# Edits to a minibinder against a glyoxalase-like domain

The target was the Glyoxalase/Bleomycin resistance-like N-terminal domain-containing protein from Pirellulales.

Target sequence: MTAAVKPVVSNMFINLPVQDLPRSVAFFESLGFSINKQFSNEQGACVVLGEHSYAMLLTIPFFETFTTKKTADAKQAVGALIALSVDSREVVDALVNAAGAAGGTPQESSTDHGFMYEWGFEDLDGHMWGPFWMDPNYVQPQEG

Starting binder: GFMTEDEKEALSLLYEAINEMLENPDEDQERSFEVKDTTFDLTFKKDGTLTIEISNDKRYEEVTYKPGDNLDALFYWLRMLLALFLR

Folding the sequences together gives this model.
């Protein structure tokens, strides 16, 4: 019996089509994310979400070079929810409030479970983002 | 997306050149090659800086890689740029 291949993902790059690349770049910069300008041009921008996590914002024509399918309109239908674990409740709030201030759409309310805190927003193109925090020291009490 | 044959050739040549340059970090190095109508000029400096210039009669792009940068991100960006230049 041979060992099965066990996939290990080293880095994640999510490609997202955007209508106005300069505006989307400014939007993510206002949330506090860095743009890797070395891996960006007028057709695409590399948003650094973390050490191994990136969002590639692509103009519609550039995005369409990689597929024969129609580009989905995220303002009309949900194709994905992008969850982002972050360091604190305060970071969750900062991201969603900054998104709202920059022209995105915060979800109606946040949810605090005690051991987990989550909120969400739509960006300028309607892509859905869900920052959340998990208590790293959580111990599950048996009391309800 | 799949890659065209020109894109596969260009990515392979980029990989070979970049890997050779990174394996010999104590030397300034230059490599150049052409695929279809597009020229790729690579410059490696002893400080670890790698510069890749991609050009044809329609487009120009310069990509810089420095020690500490994510190498997977570099190759993924280069793979994406090939679609702009070779299609």
């Amino acid at each position: 019996m041979t060992a099965a291949v066990k996939p290990v993902v080293s880095n994640m790059f999510i490609n997202l089509p955007v209508q106005d690349l300069p505006r989307s770049v400014a939007f993510f910069e206002s949330l506090g994310f860095s743009i890797n300008k070395q891996f960006s041009n007028e057709q695409g921008a590399c948003v650094v979400l973390g050490e191994h996590s990136y969002a590639m914002l692509l103009t519609i024509p550039f995005f369409e070079t990689f597929t024969t399918k129609k580009t989905a309109d995220a303002k009309q239908a949900v194709g994905a929810l992008i969850a982002l674990s972050v360091d604190s409740r305060e970071v969750v709030d900062a991201l969603v409030n900054a998104a709202g201030a920059a022209g995105g759409t915060p979800q109606e309310s946040s949810t605090d479970h005690g051991f987990m805190y989550e909120w969400g927003f739509e960006d300028l193109d309607g892509h859905m983002w869900g920052p959340f925090w998990m208590d790293p020291n959580y111990v599950q009490p048996q009391e309800g | 997306g799949f890659m065209t044959e020109d894109e596969k050739e260009a990515l392979s040549l980029l990989y070979e050149a970049i890997n050779e340059m990174l394996e010999n970090p104590d030397e300034d190095q230059e490599r150049s090659f052409e695929v279809k109508d597009t020229t790729f000029d690579l410059t490696f400096k002893k400080d670890g800086t790698l510069t890749i210039e991609i050009s044809n009669d329609k487009r120009y792009e310069e990509v810089t890689y420095k020690p500490g940068d994510n190498l997977d991100a570099l190759f993924y960006w280069l793979r994406m740029l090939l679609a702009l230049f070779l299609r």

All structures and binding outcomes described here were predicted by computation, not measured in an assay.

## 1. N70H and A83S

Together, binder edits N70H and A83S were predicted to be damaging. In its loop, N70 had hydrogen-bonded to target N11 and Y54, whereas histidine lay against N11 and bonded to the E51 backbone. In helix 2, serine traded A83's nonpolar contact with target F66 for a hydrogen bond to T65. Either exchange could have been responsible, and the starting design remained the parent.

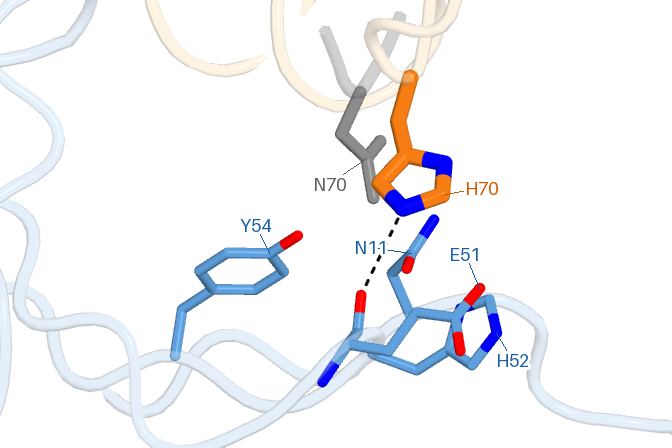
N70H near target N11, E51 and Y54, with the old side chain gray, the new one orange and target residues blue. Throughout, dashed lines are the polar contacts of just the one model drawn; some don't hold up in repeat predictions, and the text doesn't count them.

## 2. G1R and A73L

The pair G1R and A73L was predicted to be tolerated but gave no advantage and was not kept. The N-terminal arginine retained glycine's backbone hydrogen bond to target F66 and added packing along F66, T67 and T68. In helix 2, leucine extended alanine's contacts with target F13 and F39 to C46 and Y54, while binder N70 stopped packing against Y54.

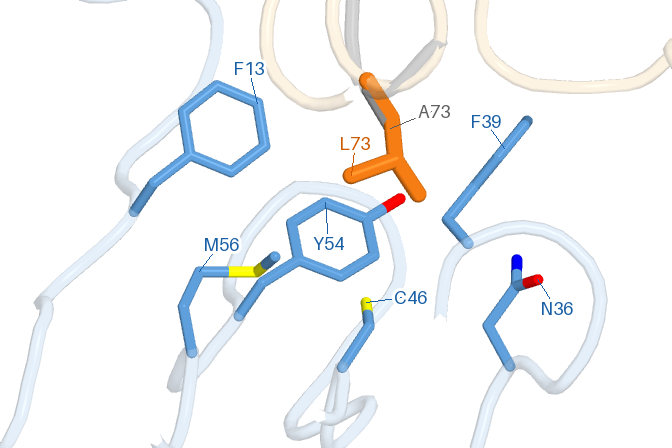
A73L among target F13, F39, C46 and Y54.

## 3. A73W and A83Q

Combining A73W with A83Q was predicted to be damaging. Both helix 2 alanines had faced target aromatics, A73 against F13 and F39, and A83 against F66. The variant could not be placed reliably on the target, so crowding by the larger side chains was only a possible explanation.

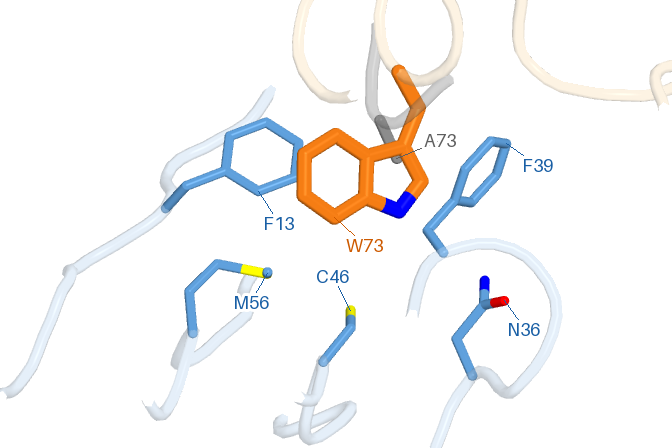
A73W with target F13, F39 and M56.

## 4. Y65F and D72E

Y65F with D72E was predicted to be tolerated, leaving the parent in place. Binder position 65, on strand 4, only grazed target Q38 with or without its hydroxyl. In helix 2, the longer glutamate preserved the hydrogen bond to target N11 but lost the packing against F13, which suggested that this packing was dispensable.

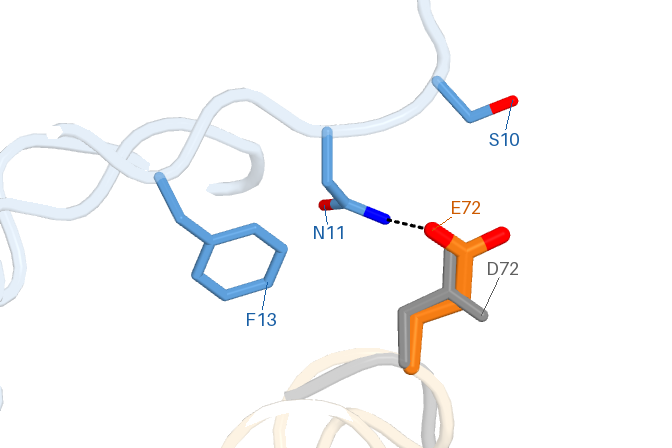
D72E beside target S10, N11 and F13.

## 5. N70P and M80L

A variant carrying N70P and M80L was predicted to be damaging. Proline, lacking a polar side chain, gave up the hydrogen bonds to target N11 and Y54. Leucine at position 80 of helix 2 stayed against target F62 and F66 but exchanged L58 for M56. This variant alone could not separate the two effects.

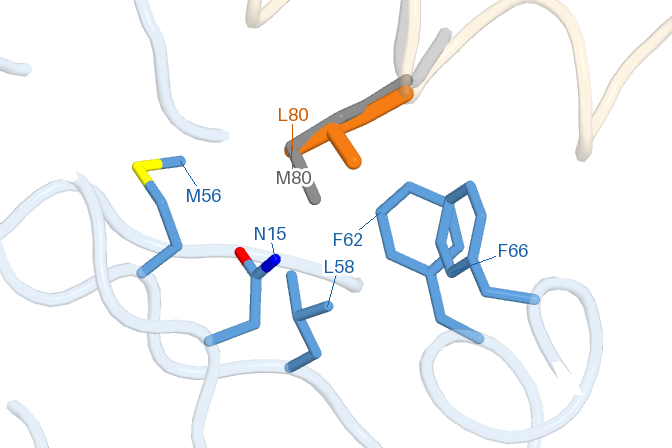
M80L among target M56, L58, F62 and F66.

## 6. L11M and K66D

L11M and K66D were jointly predicted to be advantageous and entered the parent. Binder position 11, in helix 1, made no consistent target contact with either residue. Loop residue K66 had only brushed target Q38, but aspartate, a good acceptor for an amide, hydrogen-bonded to it. Binder T64 also gained a bond to Q38. These bonds plausibly explained the gain, although K66D was not tested alone.

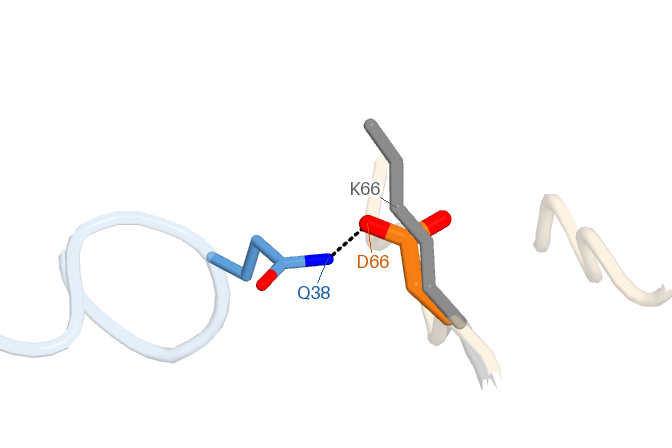
K66D beside target Q38.

## 7. L81W

On its own, L81W was predicted to be severely damaging. The helix 2 leucine had lain just within reach of target N41 and F62, and tryptophan pressed against both and Q43. Meanwhile, binder E61 lost its packing against N41, and the T64 backbone and D69 lost hydrogen bonds to target Q38. The bulky ring may have pushed strand 4 and the following loop out of position.

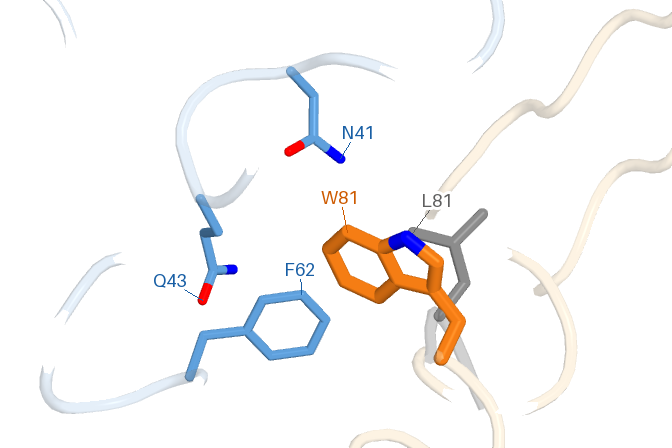
L81W against target N41, Q43 and F62.

## 8. D69Q

The loop edit D69Q was predicted to be advantageous and was carried forward. Both aspartate and glutamine hydrogen-bonded to target Q38, so the contacts did not explain the gain. A longer, neutral amide may have bonded more comfortably, or eased repulsion with nearby binder D66.

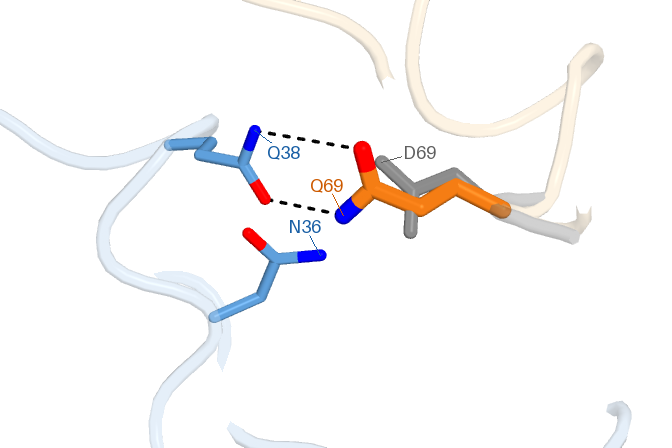
D69Q near target N36 and Q38.

## 9. M80L

Made alone, M80L was predicted to be tolerated, with no gain to carry forward. Leucine again kept target F62 and F66 and swapped L58 for M56, so this greasy patch appeared to accept either hydrophobic side chain. Although the parent had since changed, this pointed to N70P as the likelier liability in variant 5.

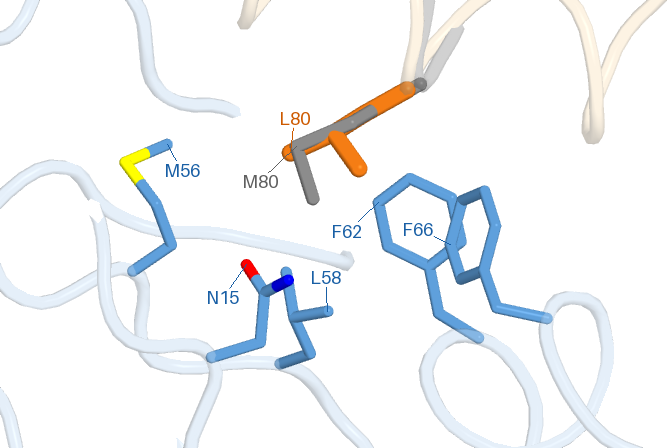
M80L with target M56, L58, F62 and F66.

## 10. F2Y and Y15K

Paired edits F2Y and Y15K were predicted to be advantageous, and the variant became the parent. Near the N-terminus, tyrosine made a glancing contact with target T68, where phenylalanine had made no lasting one. Binder position 15, in helix 1, stayed clear of the target. The contacts left the gain unexplained, and neither edit could be credited individually.

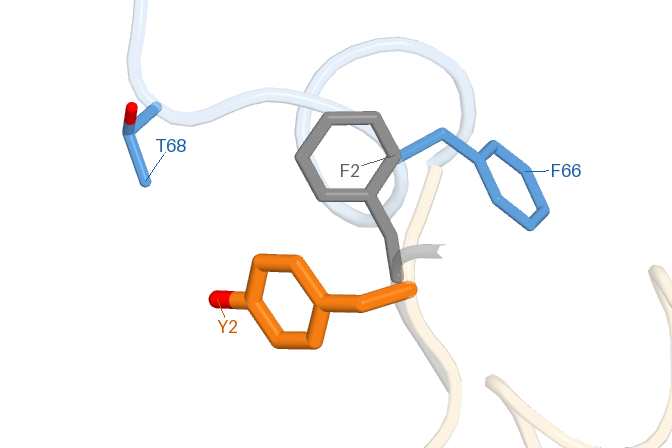
F2Y near target F66 and T68.

## 11. K36S

K36S was predicted to be tolerated and was not retained. Neither lysine nor serine in this binder loop engaged the target consistently, which fitted the neutral result.

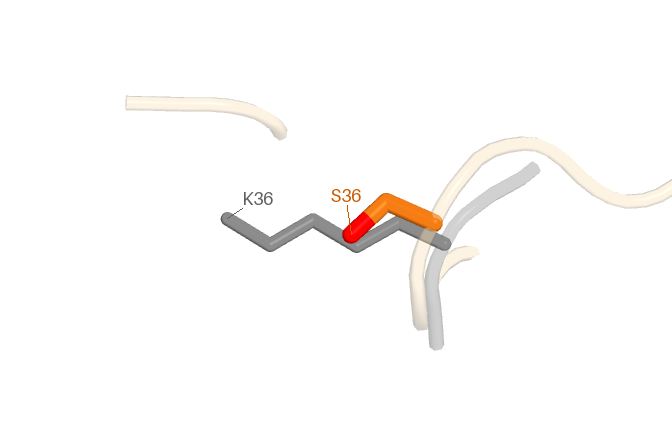
K36S, with no target residue close enough to be drawn.

## 12. E61L and D72Q

Introducing E61L with D72Q was predicted to be severely damaging. On strand 4, E61 had both packed against and hydrogen-bonded to target N41, but leucine could not form that bond and scarcely reached it. Glutamine at position 72 kept the bond to target N11 and added packing there. The lost N41 interaction was the more apparent cause, although each edit also removed a negative charge.

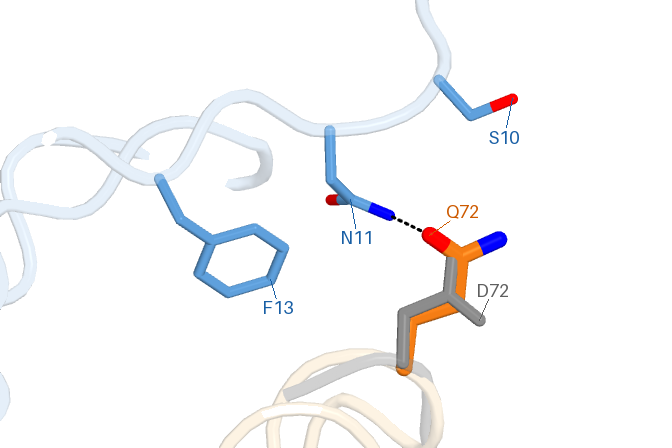
D72Q beside target S10, N11 and F13.

## 13. E61D and Y76R

E61D plus Y76R was predicted to be damaging. The shorter aspartate still hydrogen-bonded to target N41 but no longer packed against it. In helix 2, Y76 had covered target F13, N15 and M56 and bonded to N15, whereas arginine kept only F13. The backbone bond from binder T64 to target Q38 also disappeared. Either edit might have loosened the fit.

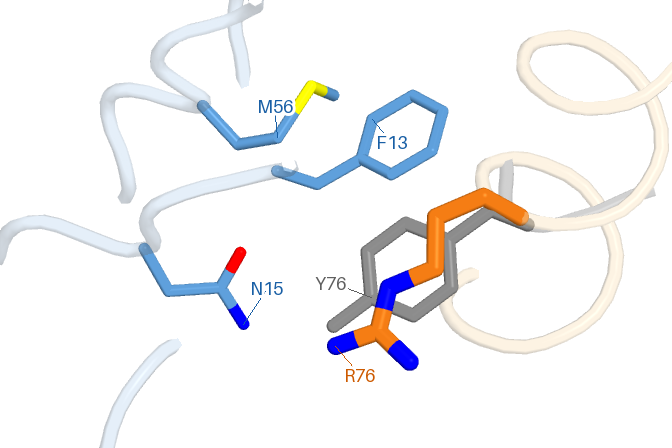
Y76R near target F13, N15 and M56.

## 14. Y2L and R87Q

At the binder's two ends, Y2L and R87Q were predicted to be tolerated, and the parent stood. Leucine lost tyrosine's faint contact with target T68, and glutamine lost arginine's hydrogen bond to the target T65 backbone. These peripheral interactions apparently contributed little.

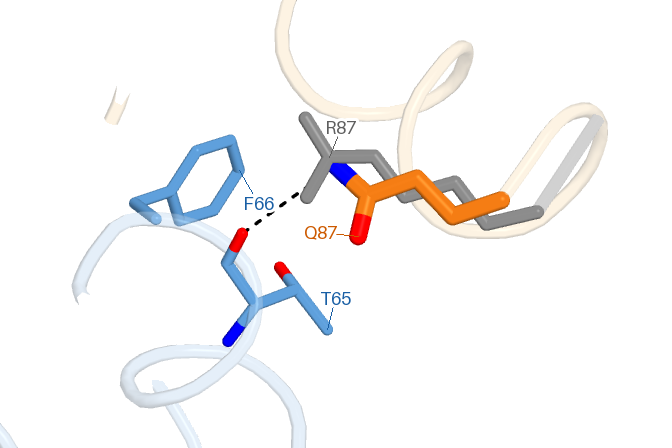
R87Q near target T65 and F66.

## 15. S55E

The strand 3 edit S55E was predicted to be tolerated, without displacing the parent. Neither side chain held a contact with the target, so the added charge probably had little bearing on the interface.

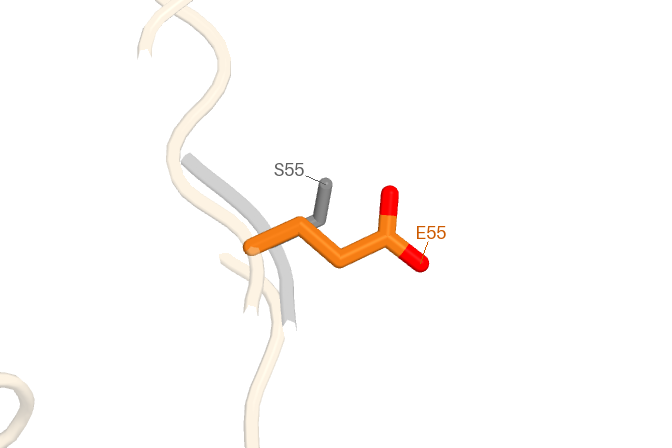
S55E, with no target residue near enough to appear.

## 16. Y65D and L84P

Together, Y65D and L84P were predicted to be severely damaging. Binder Y65 had skimmed target Q38 and F39, while L84 had rested against Q43 and F62. No reliable complex emerged to show new contacts. Proline may have broken the end of helix 2, or aspartate may have destabilized strand 4.

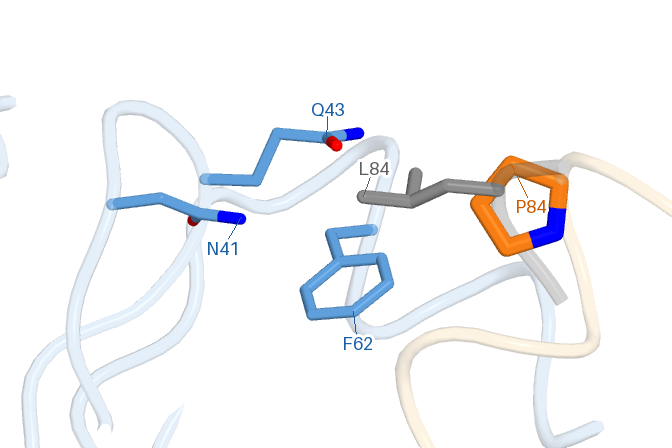
L84P with target N41, Q43 and F62.

## Final design and interface preferences

The best design was variant 10, which carried F2Y, L11M, Y15K, K66D and D69Q. It was predicted to be highly advantageous relative to the start, and its interface was modelled with confidence.

Final binder: GYMTEDEKEAMSLLKEAINEMLENPDEDQERSFEVKDTTFDLTFKKDGTLTIEISNDKRYEEVTYDPGQNLDALFYWLRMLLALFLR

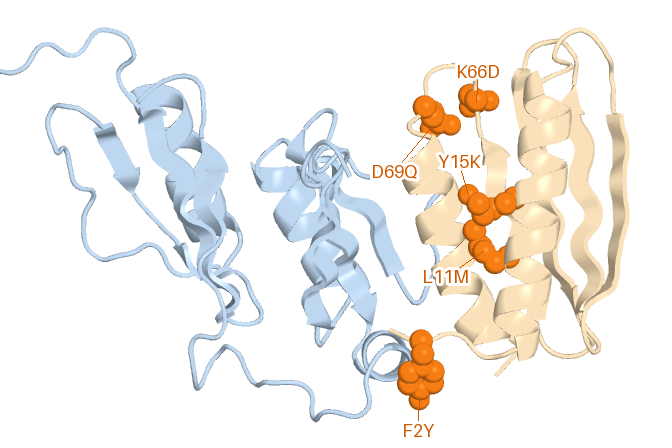
The final complex, with the target pale blue, the binder pale orange and side chains that differ from the start as orange spheres.

The predictions favored a largely hydrophobic face on binder helix 2. A73 and L74 met target F39, Y76 covered F13 and M56 while bonding to N15, and W77 lay across F39 to N41, G44 and M56. M80, A83 and L84 occupied the patch around target F62 and F66. Leucine also served at positions 73 and 80, while L74 and W77 were never varied.

Around this core, the predictions favored hydrogen-bonding side chains: binder T64, D66 and Q69 for target Q38, E61 for N41, N70 for N11 and Y54, and an acidic residue at 72 for N11. The only gain traced to a single edit came from glutamine at 69.

The clearest thing to avoid was tryptophan at binder position 81, whose new contacts came at the expense of existing ones. Paired edits also argued, less directly, against replacing E61, N70 or Y76, putting tryptophan at 73 alongside glutamine at 83, or combining aspartate at 65 with proline at 84.